The starting design is a nanobody against PcaR, the Pca regulon transcriptional regulator of Alphaproteobacteria.

Target: MSDKDPYSVPGLVRGLTLLQTFTPQRPEQTMAQLAQTLGITRSAVFRTVHTLVQEGFLLPVRDGNHFRLGPAVLRVSYGYLASRELLEVAQKPLEALRDAQDWSGHLGVLDGRHILYLIRLPASDGLSSLVHVGSRLPATMTAMGRVLLSRKTEPQIRRLLEGQPKAATEKALAAWRKDSASPSVIHNGSFETGLCSVAAPIHDMSGEVVAAISATKQTDTVPASVEREVLKTAYAISRAMGWNAPAP

Starting binder: QVQLQESGGGLVQAGGSLRLSCAASERTLDDYAVGWFRQGPGKEREFAAAIFWIGGIAYYADSVKGRFTISRDNDKNTVYLQMNSLKPDDTAVYYCAAAFFPESAGRILESDADYWGQGTQVTVSS

Backbone model:
Amino acid sequence: MSDKDPYSVPGLVRGLTLLQTFTPQRPEQTMAQLAQTLGITRSAVFRTVHTLVQEGFLLPVRDGNHFRLGPAVLRVSYGYLASRELLEVAQKPLEALRDAQDWSGHLGVLDGRHILYLIRLPASDGLSSLVHVGSRLPATMTAMGRVLLSRKTEPQIRRLLEGQPKAATEKALAAWRKDSASPSVIHNGSFETGLCSVAAPIHDMSGEVVAAISATKQTDTVPASVEREVLKTAYAISRAMGWNAPAP
Amino acid sequence: QVQLQESGGGLVQAGGSLRLSCAASERTLDDYAVGWFRQGPGKEREFAAAIFWIGGIAYYADSVKGRFTISRDNDKNTVYLQMNSLKPDDTAVYYCAAAFFPESAGRILESDADYWGQGTQVTVSS
């Protein structure tokens, strides 16, 4: 637990936690709101906010009573994105998939219990506009997240499910086994809502699954041709990442 | 363990509006797809609306599309159903449901739901 980690730097943890409270739905916050969210005094959060403003990670806005994320956040995130071979090799194959099928394309990686979107390629229906690069969505509720979870071991999935009732755990494990038995995860739409997704894993040279791609569209079912193209695209990206498996 | 509590039901005249709330205790809803179901007199429970994450696509049954709006506020650990242009056919007990690992795309099936609220009565008079 945190009280047994002598290497933790509490002020740094506080600053990083504070930055993560900003979302597209909550882009501006006051000192009081930040203090309340973090469960600390206003004087304690004042020093953290002051530092983050000085370093460019927060910007004071309006009359200085509100704060937004600042441009330093982008500079750090760009270093991460620009150094990833995965993004370089995935971009064009995903564009080709989107263009040929007219399904929105995405690339994502696991970040804890969430899927972090790294590439977003909207198709003509515009549904990809509901996520942005940097969006974090619950992994259990997205096709990409589900495909990534399906390649984890059962002990790893049971750790994810800790704290859920037995009935919910058994249902989740049944769904996980179903996902694990397939090369892709397909979520067919309902007539009333009509959103379909298909996702496939990306392997690196070690053979480990390191990411997933997806295609989405508002329609009734995922056509077999779309599933095949998603799998083919995932294979091409995995080969470019050094995966040495035979073609599916 | 998640405990869901609905509120905001009541009696309203046709054409009126109500806002239902579903608040969770014991656990955050952040990791759950949340939806509303309803059961009218003598009818089976049916899907009304769902939202899988904050800022995500909302999904609606055809019978309520355009009139109902689902939203979520993760800071308040609450999901809302704004019901406008209410009709007598909307009279039902409304149930909130949450699913951690749903099988369906875009909506929540009854079989997906891991947790249910107790229900809140909405009655629309003509």

Numbering runs sequentially along each chain, without an antibody numbering scheme. The binder's CDR1 meets target Arg113 and Gln164, its CDR2 lies against target Leu130, Leu137 and Met141, and its CDR3 stretches from target Thr140 and Arg146 to the helix bearing Lys171. All structures and binding effects here are computed, not measured. Each candidate alters the baseline, the best design so far.

## Position 54

Binder Ile54, in CDR2, has no lasting target contact. Does changing Ile54 to Leu tighten the binder's hold?

Prediction: Seemingly not; its grip stays similar. Leucine only grazes target Gln25, so this exchange of similar hydrophobic groups probably matters little. The baseline keeps Ile54.

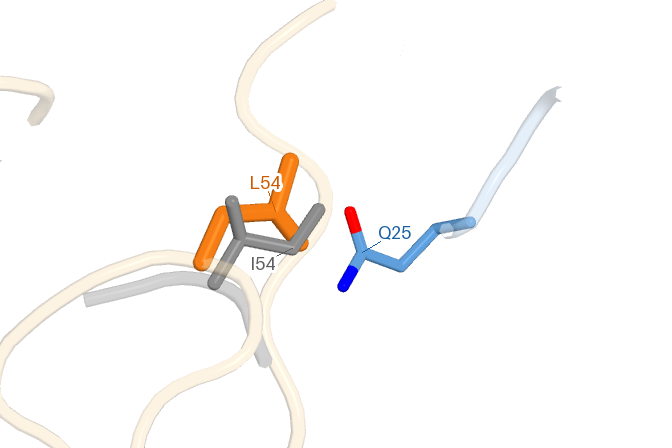
Ile54 to Leu beside target Gln25, with the old side chain gray, the new one orange and target residues blue. Each close-up shows one of several predicted models, with close polar atoms joined by dashes; the text follows the consensus of the predictions, so the two can differ.

## Positions 99 and 101

In CDR3, Ala99 makes no consistent contact, while Phe101 rests against target Thr140, Arg146, Ala172, Ala175 and Trp176. Is Ala99 to Met with Phe101 to Val affinity-enhancing or affinity-reducing?

Prediction: Expected to be strongly reducing. No reliable binding arrangement emerges. Valine may be too small to replace the ring, though methionine could also crowd the loop. Neither change is kept.

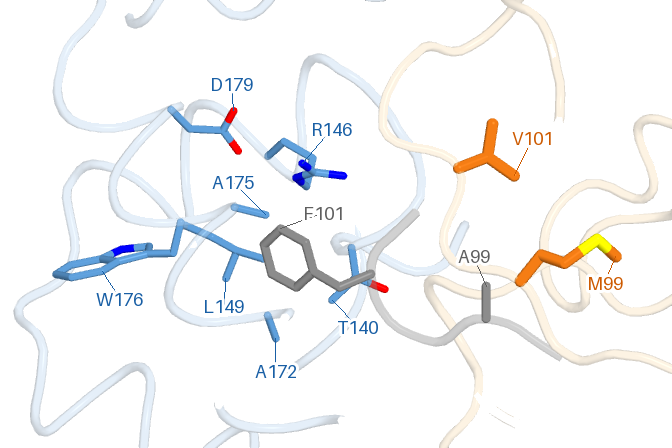
Ala99 to Met and Phe101 to Val, overlaid on the baseline pose near target Thr140, Arg146 and Trp176.

## Position 33

Ala33, in CDR1, brushes target Met141. Would changing Ala33 to Leu make the complex more or less stable?

Prediction: Less stable. The binder's placement becomes uncertain, perhaps because there is little room for a larger side chain. Ala33 stays.

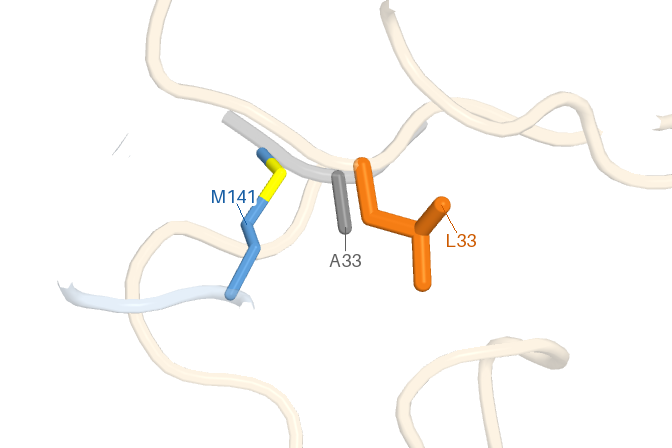
Ala33 to Leu beside target Met141.

## Positions 32, 102 and 104

Tyr32, in CDR1, hydrogen-bonds to target Gln164. In CDR3, Pro102 lies against target Met141 and bonds through its backbone to Arg146, while Ser104 has no regular partner. Do Tyr32 to Pro, Pro102 to Leu and Ser104 to Asn improve recognition?

Prediction: Yes, recognition improves, and all three enter the baseline. The binder shifts: Leu102 packs against target Met141, which Pro32 skims, and Asn104 lightly meets target His187 and Asn188. Binder Asp31 gains hydrogen bonds to target His114 and Gln164, while binder Phe100 leaves target Thr140. The new seating may explain the gain, but no single change can take credit.

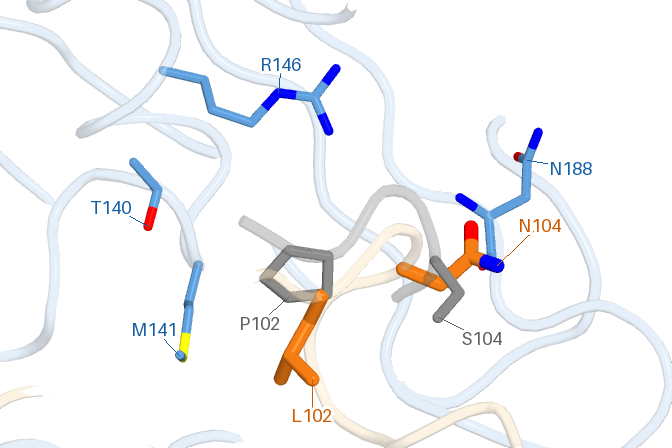
Pro102 to Leu and Ser104 to Asn near target Thr140, Met141, Arg146 and Asn188.

## Position 103

Glu103, in CDR3, now sits at the edge of target Arg146 and His187. Should Glu103 to Pro boost binding?

Prediction: No, expect a steep decline. The model finds no convincing placement. Proline removes a negative charge near a basic residue and restricts the backbone, and either effect could unsettle the loop. Glu103 remains.

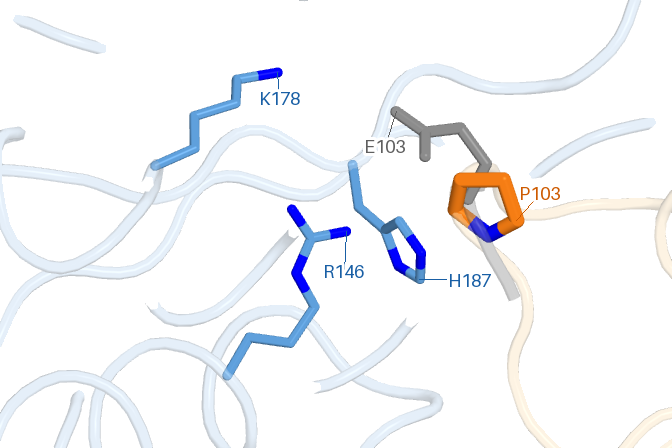
Glu103 to Pro near target Arg146, Lys178 and His187.

## Positions 101 and 104

Phe101 now nestles among target Thr140, Ala168, Lys171, Ala172 and Ala175, and Asn104 grazes target His187 and Asn188. Does Phe101 to Gln with Asn104 to Pro give a tighter hold?

Prediction: Seemingly not; its grip loosens greatly. The docking is unresolved. Polar glutamine probably suits this alanine-rich surface poorly, and proline may distort CDR3. Both are dropped.

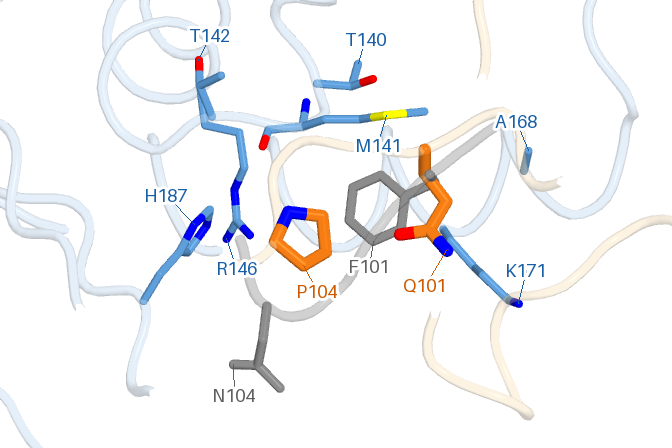
Phe101 to Gln and Asn104 to Pro, overlaid on the baseline pose near target Thr140, Ala168, Lys171 and His187.

## Positions 52 and 107

Phe52, in CDR2, covers target Leu137, Pro138 and Met141. Arg107, in CDR3, skims target Ser190, Phe191 and Glu192. Is Phe52 to Trp with Arg107 to Gly affinity-enhancing or affinity-reducing?

Prediction: Expected to be reducing. Tryptophan makes only slight contact with target Leu137 and Met141, and glycine with Ser190. The larger ring may fit this hydrophobic patch less well, though losing arginine could contribute. The baseline stands.

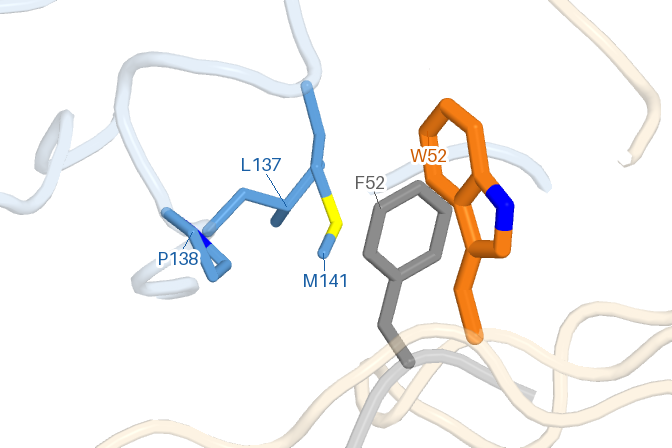
Phe52 to Trp beside target Leu137, Pro138 and Met141.

## Positions 101 and 112

Phe101 lies between target Thr140 and the Lys171 helix, while Asp112, also in CDR3, just reaches target Lys171. Would Phe101 to Lys with Asp112 to Ser make the complex more or less stable?

Prediction: Much less stable, with no dependable pose. Replacing the ring with a positive charge near target Lys171, while removing a nearby acid, is plausibly repulsive. Neither change survives.

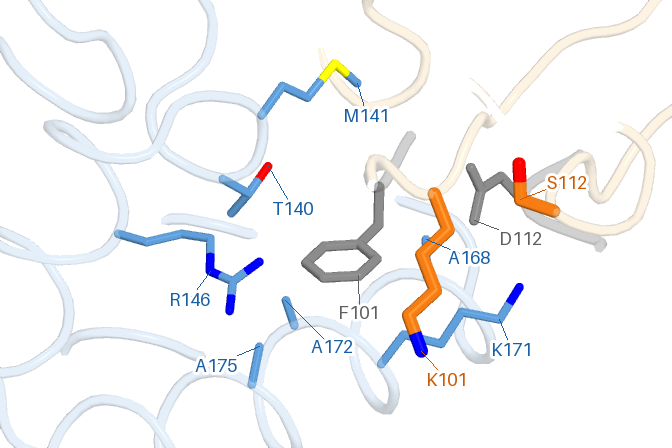
Phe101 to Lys and Asp112 to Ser, overlaid on the baseline pose near target Thr140, Arg146 and Lys171.

## Positions 57, 107 and 115

Ile57, in CDR2, packs against target Leu130 and Leu137. In CDR3, Arg107 skirts target Ser190 through Glu192, and Tyr115 leans on target Pro165. Do Ile57 to Leu, Arg107 to Leu and Tyr115 to Thr improve recognition?

Prediction: No, recognition worsens. Leu107 settles against target Ser190, but Leu57 only brushes Leu130, and Thr115 loses contact. Binder Asp62 also approaches the like-charged target Glu192. Thinner packing and repulsion may both contribute, and all three changes are discarded.

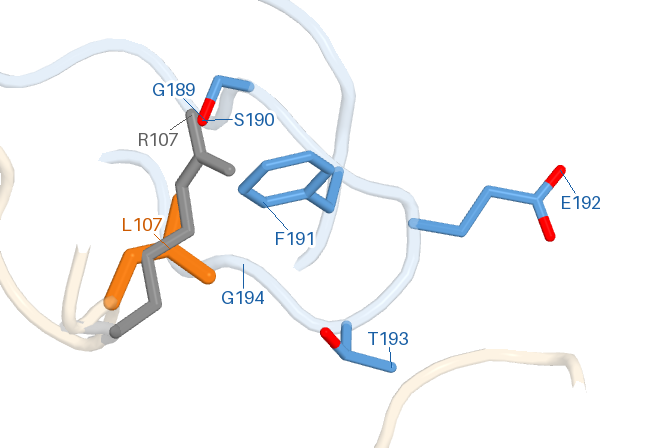
Arg107 to Leu beside target Ser190, Phe191 and Glu192.

## Position 55

Gly55, in CDR2, hydrogen-bonds through its backbone to target Gln25. Should Gly55 to Glu boost binding?

Prediction: Yes, a boost is likely. Glutamate hydrogen-bonds to target Ser135 and the Arg136 backbone, and lies against Leu137. Its reach probably lets it engage a strand that glycine cannot. Meanwhile, binder Asp30 takes over from Asp31 in the salt bridge to target Arg113. Glu55 joins the baseline.

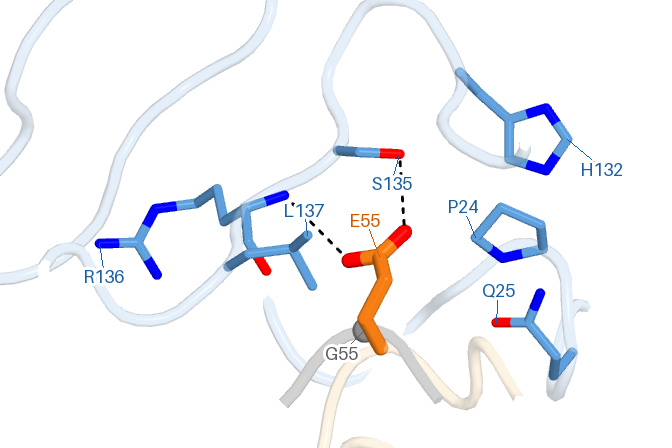
Gly55 to Glu near target Gln25, Ser135, Arg136 and Leu137.

## Positions 100 and 105

In CDR3, Phe100 rests on target Gln164 and Pro165, and the Ala105 backbone bonds to target His187. Does Phe100 to Tyr with Ala105 to Glu give a tighter hold?

Prediction: Seemingly yes, by a wide margin, and both are carried forward. Tyr100 keeps the same partners. Glu105 retains the backbone bond, packs against target Thr142, His187 and Leu195, and hydrogen-bonds to Ser197 and the Ala143 backbone. This suggests a polar niche suited to a carboxylate, although neither change is tested alone.

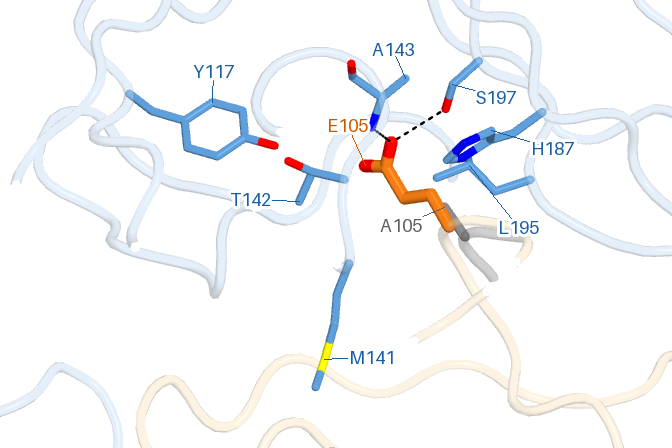
Ala105 to Glu among target Thr142, Ala143, His187, Leu195 and Ser197.

## Positions 52 and 115

Phe52 still covers target Leu137, Pro138 and Met141, and Tyr115 meets target Pro165. Is Phe52 to Trp with Tyr115 to Trp affinity-enhancing or affinity-reducing?

Prediction: Expected to be sharply reducing. No trustworthy arrangement results. Extra bulk at either site may prevent proper seating, so the baseline keeps its smaller rings.

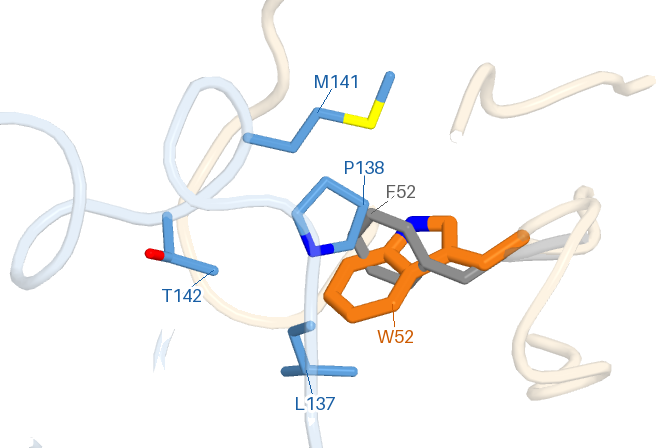
Phe52 to Trp near target Leu137, Pro138, Met141 and Thr142.

## Position 31

Asp31, in CDR1, hydrogen-bonds to target His114 and touches Pro138. Would Asp31 to Ser make the complex more or less stable?

Prediction: Far less stable. Serine only grazes target Pro138 and Met141, and the His114 bond disappears. Binder Glu55 and Leu102 also lose their bonds to target Ser135 and Arg146, respectively, suggesting that aspartate helps position the wider interface. Asp31 is retained.

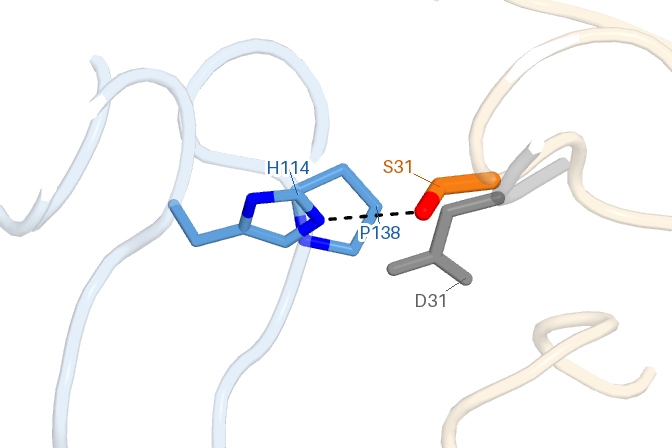
Asp31 to Ser beside target His114 and Pro138.

## Positions 55, 100 and 104

Glu55 bonds to target Ser135 and Arg136, Tyr100 lies on target Gln164 and Pro165, and Asn104 rests against target His187. Do Glu55 to Ser, Tyr100 to Phe and Asn104 to Ser improve recognition?

Prediction: No, recognition worsens. Ser55 lacks glutamate's hydrogen bonds, Phe100 keeps only target Pro165, and Ser104 still meets His187. Binder Glu103 loses a salt bridge to target Lys178. Shortening position 55 is a plausible cause, though not an isolated one. The baseline is unchanged.

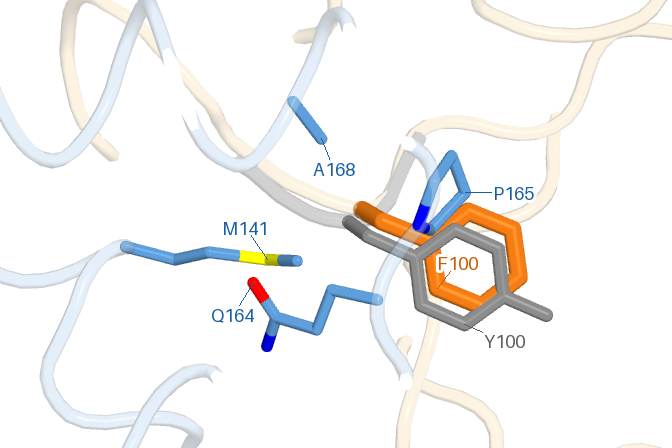
Tyr100 to Phe near target Gln164, Pro165 and Ala168.

## The resulting design

The best design combines Tyr32 to Pro, Gly55 to Glu, Phe100 to Tyr, Pro102 to Leu, Ser104 to Asn and Ala105 to Glu. It is predicted to bind far better than the start, with a confidently modelled interface.

Final binder: QVQLQESGGGLVQAGGSLRLSCAASERTLDDPAVGWFRQGPGKEREFAAAIFWIEGIAYYADSVKGRFTISRDNDKNTVYLQMNSLKPDDTAVYYCAAAYFLENEGRILESDADYWGQGTQVTVSS

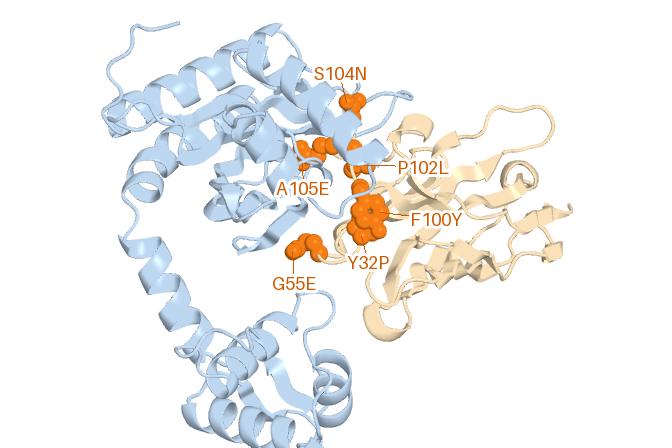
The final complex, with the target pale blue, the binder pale orange and changed side chains as orange spheres.

The predictions favor acidic binder residues at polar sites: Asp31 at target His114, Glu55 at Ser135 and Arg136, Glu103 near Arg146 and Lys178, and Glu105 at Ala143 and Ser197. Single changes support the first three.

They also favor well-fitted packing, on evidence from combined changes: binder Phe52, Ile57 and Leu102 on the target patch of Leu130, Leu137 and Met141, Phe101 against the Lys171 helix, and Tyr100 and Tyr115 on Pro165. They argue against leucine at binder position 33, serine at 31 and proline at 103 and, less directly, against tryptophan at 52 or a small, polar or positive replacement for Phe101.